The target was the small ribosomal subunit protein bS6 from the Terrabacteria group. The binder, a 63-residue helical miniprotein, lay across its β-sheet and an adjoining loop.

Target sequence: MNKYEIMFIVKSTLDEETIKKTSEDLQKLINIKPSKVVEFKEMGRKKLAYPIKKEVSGYYFVMNVEATHETLAEFDRKVTINENVLRHLIIKVEGE

Starting binder: PFNPNMTVREKAEMAADLVALAREETSPEDKGILKRFIQSLLDEMGGRGDPAIRAEAEAVIAQ

Co-folded model of the target and the binder:
């Protein structure tokens, strides 16, 4: 089980309820024992210097997770097809 | 883990987005978060991509 930092960007033109639901659903994908979300942060609405699918702004979230390879692979597959998510990045936390 | 579904161009564009955010960010914690993701993108580009974007990314990380 490894530590990761994940950023994901949600369409900011969605209503707040849908943005919140999207973020909650993504957290649930990680919160499957023994994997867990360690820290979750909403960075808020930000302008995009390079529009993504004609979106000029996005709603940024960052979370620190502890995840098995299986959990992280399933998260990656599902977030990639989520129509509300513009982009995501996963970085492995090196060192311990 | 890398972001294997992003092209070099897409990584460069995302890096440019994050650089713009980091320059305007006043919170040291949030700026640090942005720098970590910028560094990861820069590493994955491996010297490829738009040189101007890479230079801007390196400058922001050095702040």
């Amino acid at each position: 089980m490894n530590k990761y930092e994940i950023m994901f960007i949600v369409k900011s033109t969605l209503d707040e309820e849908t943005i919140k639901k999207t973020s909650e659903d993504l957290q649930k994908l990680i919160n499957i024992k023994p994997s867990k979300v360690v820290e979750f942060k909403e960075m808020g609405r930000k302008k995009l210097a390079y529009p993504i699918k004609k979106e000029v702004s996005g709603y940024y979230f960052v979370m620190n997770v502890e995840a098995t390879h299986e959990t992280l692979a399933e998260f990656d597959r599902k977030v990639t097809i989520n129509e509300n998510v513009l982009r995501h990045l996963i970085i492995k936390v090196e060192g311990e | 883990p890398f972001n294997p579904n992003m092209t070099v161009r897409e990584k460069a564009e995302m890096a440019a987005d994050l650089v713009a955010l980091a320059r305007e960010e006043t919170s040291p914690e949030d700026k640090g978060i942005l720098k970590r993701f910028i560094q990861s993108l820069l590493d994955e580009m491996g010297g490829r991509g738009d040189p101007a974007i890479r230079a801007e990314a390196e400058a922001v990380i050095a702040q």

All structures and outcomes here were computed rather than measured.

In round 1, Phe2→Leu + Leu21→Val raised predicted affinity and became the best design so far. In the binder's N-terminal loop, Phe2 had made no lasting contact, whereas leucine nestled against target Tyr4, Ile90, Ile91 and Lys92. In helix 1, the shorter Val21 kept target Lys46 but lost Tyr60. The swaps were not tested separately.

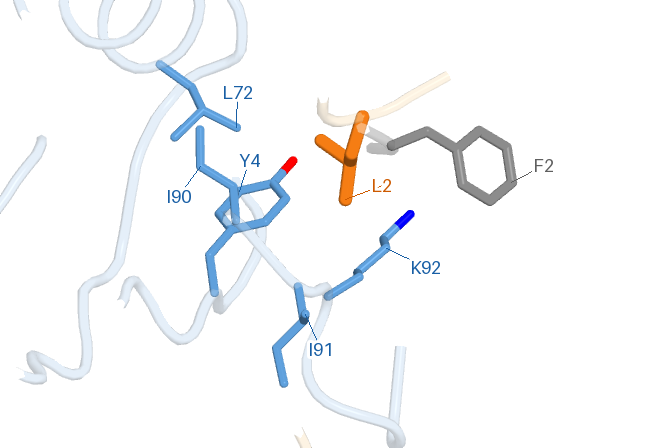
Phe2→Leu, with the old side chain gray, the new one orange, and target Tyr4, Leu72, Ile90, Ile91 and Lys92 blue. Dashes in these pictures mark polar contacts in a single prediction; a bond that most other predictions lack is treated as absent in the text.

Round 2, Leu2→Met, underperformed in silico and was dropped. Methionine lay against target Leu89 and Ile91, giving up Tyr4, Ile90 and Lys92. Branched leucine probably fitted this largely nonpolar patch better than the flexible chain.

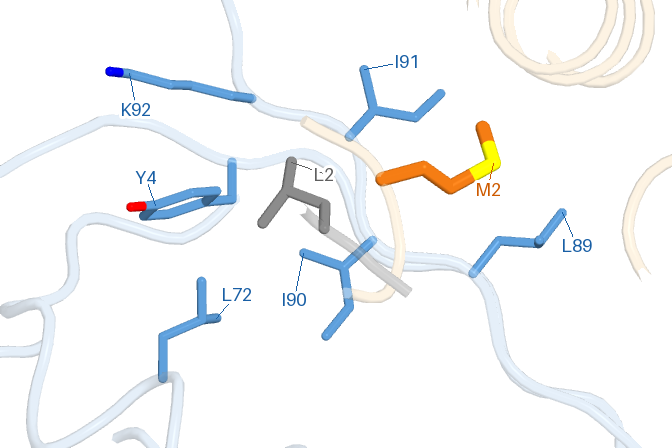
Leu2→Met beside target Tyr4, Leu89, Ile90, Ile91 and Lys92.

Phe37→His, in helix 2, left predicted binding unchanged in round 3 and was not kept. Histidine retained packing with target Glu5, Met7, Leu89 and Ile91, and a new hydrogen bond to Glu5 may have offset the loss of Ile6 and Val62.

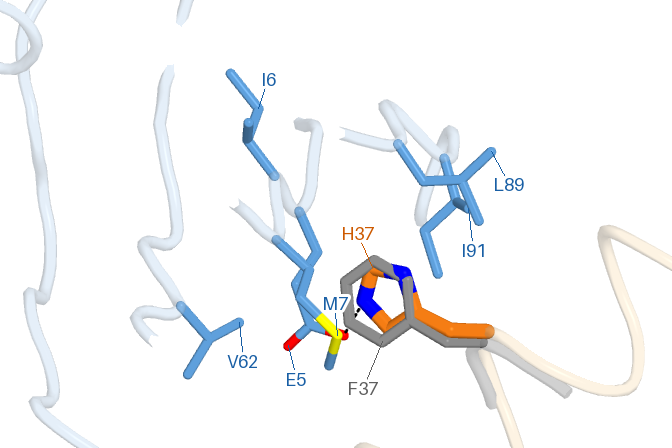
Phe37→His among target Glu5, Ile6, Met7, Val62, Leu89 and Ile91.

In round 4, Glu29→Asp scored about level and was set aside. The shorter helix 2 side chain lost its salt bridge to target Lys41, suggesting that this pairing contributed little.

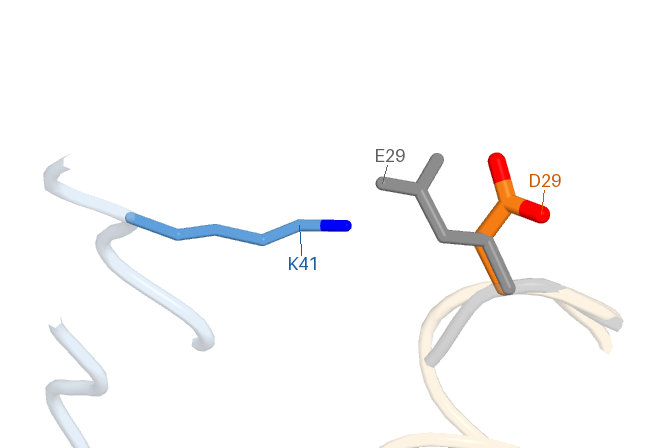
Glu29→Asp near target Lys41.

With Leu2→Phe + Phe37→His in round 5, predicted affinity fell, and neither swap was retained. Phe2 touched target Tyr4, Leu72 and Ile90 but lost Ile91 and Lys92. Binder His37 made the same contacts as in round 3, where it was neutral, which implicated position 2.

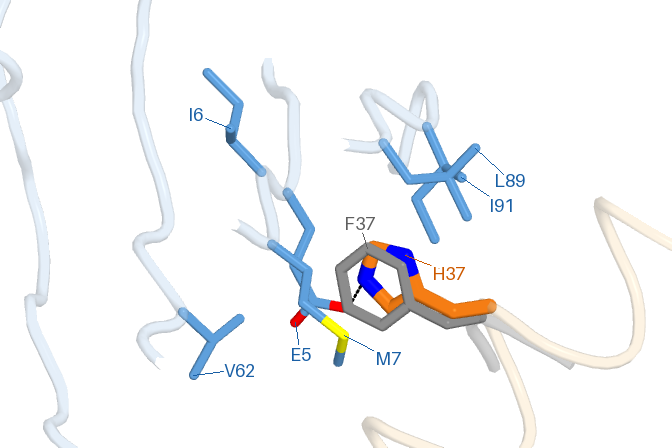
Phe37→His with target Glu5, Met7, Leu89 and Ile91.

Round 6, Glu13→Ser + Glu29→Lys + Arg36→Lys, was inferior by the score and was discarded. In helix 1, Ser13 hydrogen-bonded to target Arg87, replacing a salt bridge, and lost Tyr50. In helix 2, Lys29 paired with target Glu39 but approached the like-charged Lys41, while binder Lys36 preserved the bridge to target Glu5. Lost packing or repulsion could have contributed.

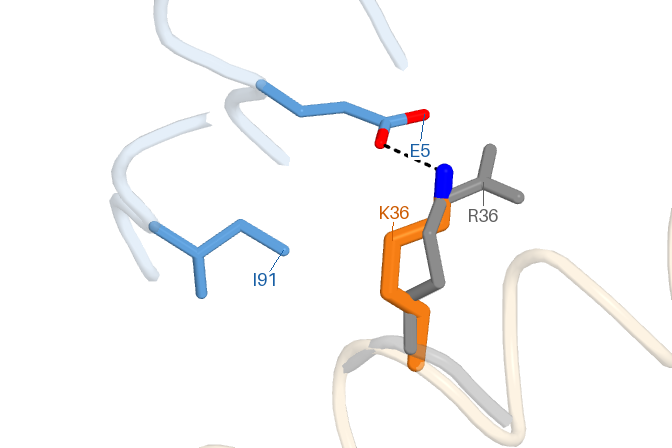
Arg36→Lys beside target Glu5 and Ile91.

Asp17→Trp + Ser40→Trp reduced predicted binding in round 7 and was dropped. Asp17, in helix 1, had hydrogen-bonded to the backbone of target loop residues Ala49 and Tyr50. Tryptophan instead bonded to target Tyr60 and rested against Ile9, Leu48 and Arg87. In helix 2, Trp40 reached target Leu89 as well as Ile91. The added bulk may not have compensated for the lost backbone bonds.

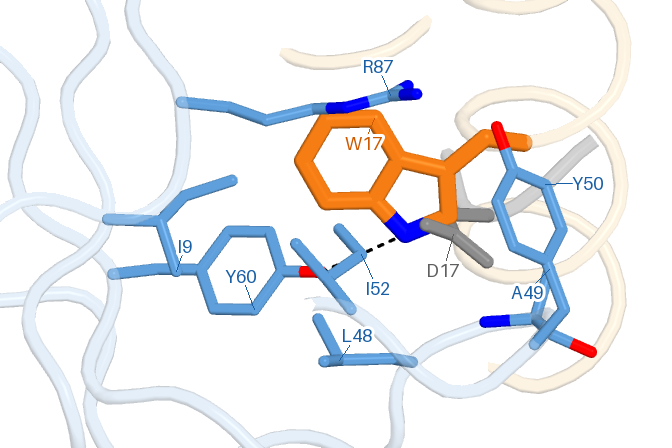
Asp17→Trp among target Ile9, Leu48, Ala49, Tyr50, Tyr60 and Arg87.

Round 8 brought Leu2→Pro + Asn3→Gln + Ala20→Ser, and predicted affinity decreased. Pro2 only grazed target Ile90, and binder Gln3 lost asparagine's packing and its hydrogen bond to that residue's backbone. Position 20, in helix 1, stayed marginal, so a loosened N-terminal loop was the likelier cause. None was kept.

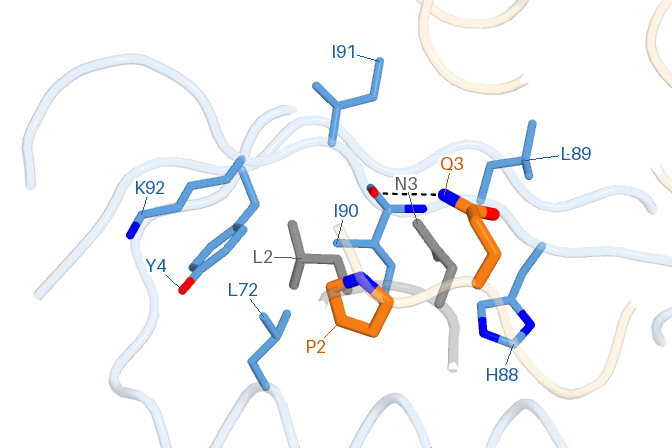
Leu2→Pro + Asn3→Gln near target Tyr4, Leu89, Ile90, Ile91 and Lys92.

In round 9, Glu25→Trp made no appreciable difference to the score and was not adopted. This residue, in the loop between helices 1 and 2, lost its salt bridge to target Lys46 and found no stable partner, so the bridge appeared dispensable.

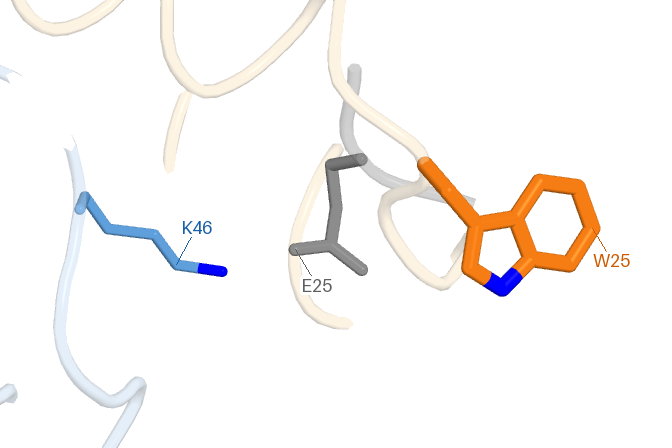
Glu25→Trp near target Lys46.

Round 10, Val21→Leu + Leu34→Phe + Phe37→His, outperformed the best design so far in silico and replaced it. Leu21 regained target Tyr60. In helix 2, Phe34 reached target Met7 and Lys46 in addition to Met43, and binder His37 again bonded to target Glu5. Aromatic rings pack well against methionine, so fuller coverage of the sheet plausibly helped, although no single swap could be credited.

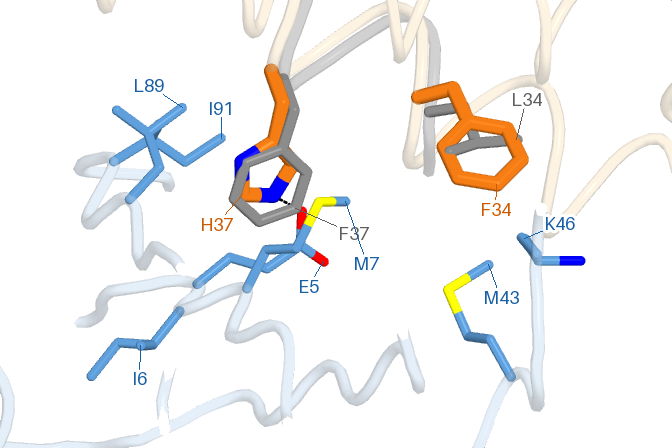
Leu34→Phe + Phe37→His with target Glu5, Met7, Met43, Lys46, Leu89 and Ile91.

After Glu10→Tyr + Asp17→Tyr + His37→Arg in round 11, predicted affinity fell sharply, and the set was discarded. In helix 1, Tyr10 lost a backbone hydrogen bond with target Arg87, and binder Tyr17 lost those to target Ala49 and Tyr50. Binder Arg37 formed a salt bridge with target Glu5 but left Met7 and Leu89. The whole binder also shifted, obscuring each swap's share.

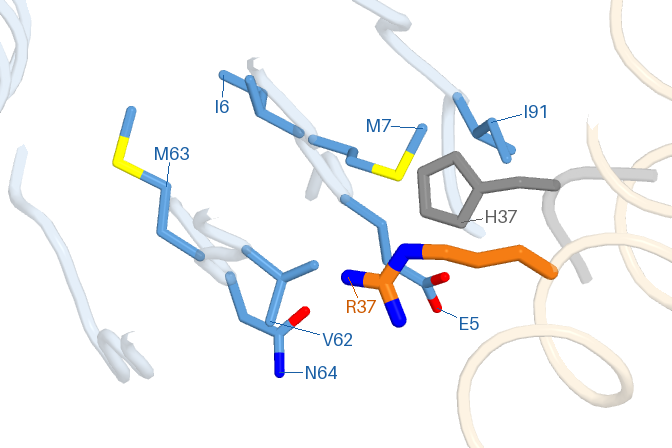
His37→Arg among target Glu5, Met7, Val62 and Ile91.

Round 12, Asp30→Lys + Arg36→Pro, was far inferior by the score and was dropped. Helix 2 lost its salt bridges to target Lys41 and Glu5, respectively. Proline, which lacks a backbone amide hydrogen, may also have destabilized the helix.

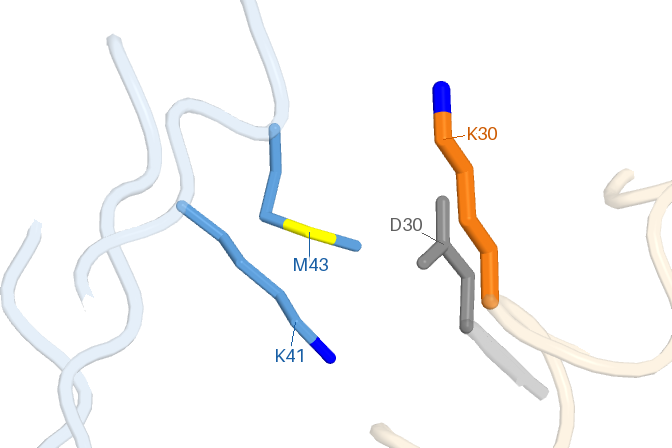
Asp30→Lys beside target Lys41 and Met43.

Asp17→Thr improved predicted binding in round 13 and was carried forward. Threonine kept contact with target Leu48 and the backbone bond to Ala49, but not that to Tyr50. Elsewhere, binder Asn5 gained a hydrogen bond to target Thr80. A small uncharged residue may have been easier to bury against the loop, though the local contacts alone did not explain the gain.

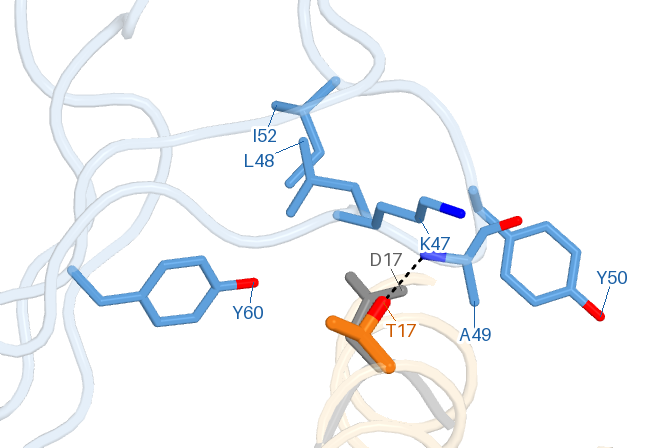
Asp17→Thr with target Leu48, Ala49, Tyr50 and Tyr60.

In round 14, Glu10→Trp + Phe34→Asp underperformed greatly in silico and was rejected. Trp10 still touched target Arg87 but could not form glutamate's salt bridge. Binder Asp34 scarcely reached target Met7 and Met43, and replacing a ring with a charge beside these nonpolar residues was probably costly.

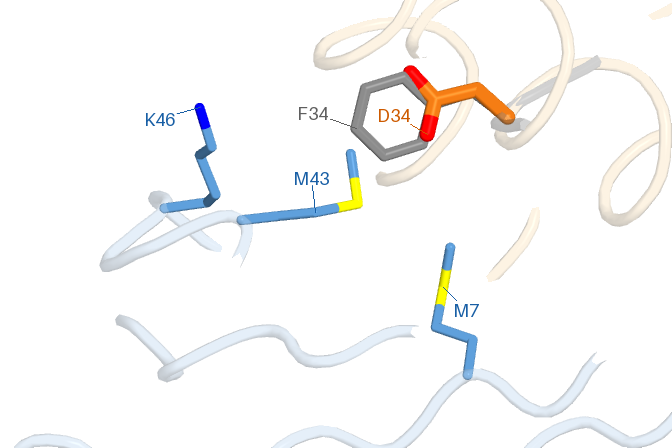
Phe34→Asp near target Met7, Met43 and Lys46.

Round 15, Glu13→Gln + His37→Phe + Ser40→Ala, left predicted affinity about the same and was not retained. Gln13 and Ala40 maintained contact with target Tyr50 and Ile91, respectively. Binder Phe37 exchanged the hydrogen bond to target Glu5 for packing against Ile6, apparently an even trade.

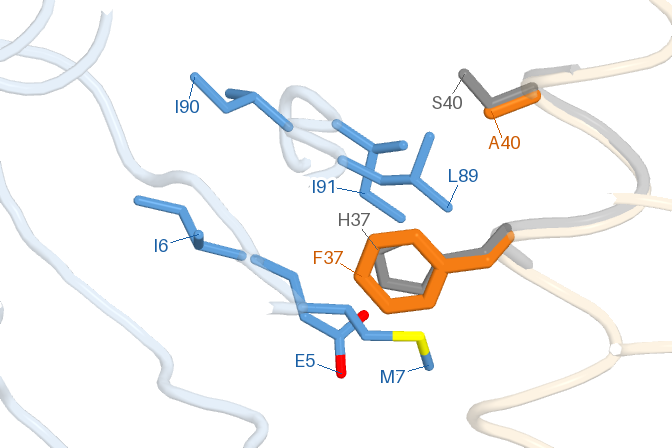
His37→Phe + Ser40→Ala among target Glu5, Ile6, Met7, Leu89 and Ile91.

With Ile33→Tyr + Arg36→Phe in round 16, predicted binding was reduced, and the pair was dropped. In helix 2, Tyr33 reached beyond target Val62 to Glu5 and Met43. Binder Phe36 lay against target Glu5, Ile91 and Val93 without arginine's salt bridge. Two rings beside an acid deprived of its charged partner may have been unfavorable.

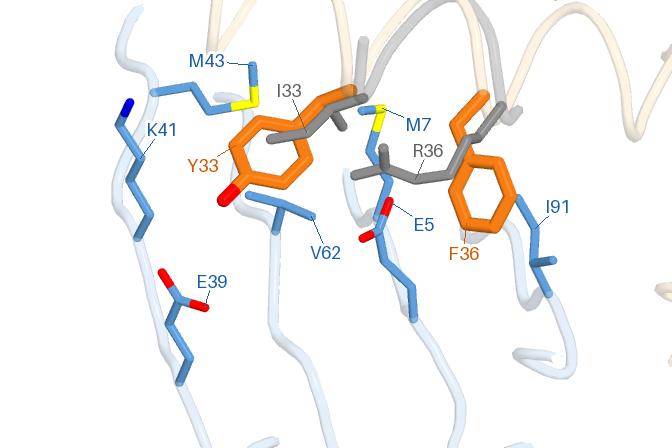
Ile33→Tyr + Arg36→Phe with target Glu5, Met43, Val62 and Ile91.

In round 17, Ala12→Asp + His37→Phe roughly tied with the best design so far and was not adopted. Position 12, in helix 1, had no persistent target contact in either form, and Phe37 again gained target Ile6 while losing the bond to Glu5.

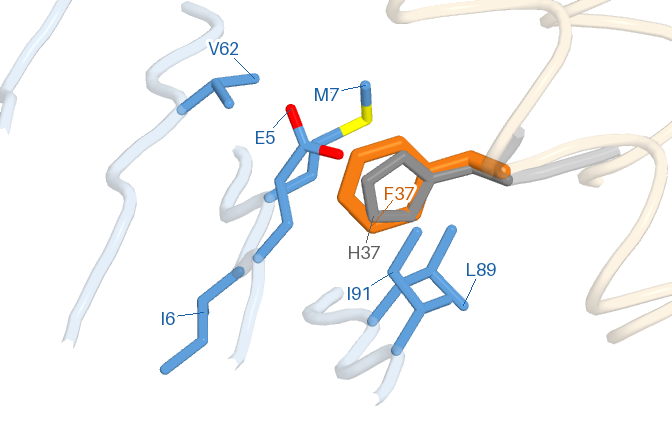
His37→Phe beside target Glu5, Ile6, Met7, Leu89 and Ile91.

The best design overall came from round 13 and was far superior to the start by the score. It carried Phe2→Leu + Asp17→Thr + Leu34→Phe + Phe37→His, and its interface was predicted with confidence.

Final binder: PLNPNMTVREKAEMAATLVALAREETSPEDKGIFKRHIQSLLDEMGGRGDPAIRAEAEAVIAQ

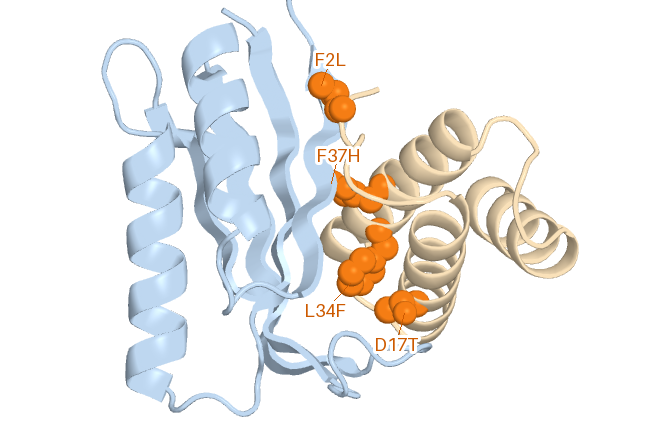
The final complex, with the target pale blue, the binder pale orange, and side chains differing from the start as orange spheres.

Overall, the predictions favored nonpolar coverage of the target's sheet, bordered by polar contacts. On the binder, this meant leucine at position 2, a small hydrogen-bonding residue at 17 (preferably threonine), and either histidine or phenylalanine at 37. Binder Leu21 and Phe34, the backbone bond from Asn3, and the salt bridges from Glu10, Asp30 and Arg36 also appeared favorable, although the evidence came from combined swaps. The bridges from binder positions 25 and 29 mattered little. The predictions disfavored methionine or phenylalanine at 2, as well as combinations that put bulky rings at 17, a charge at 34, proline at 2, or an uncharged residue at 36.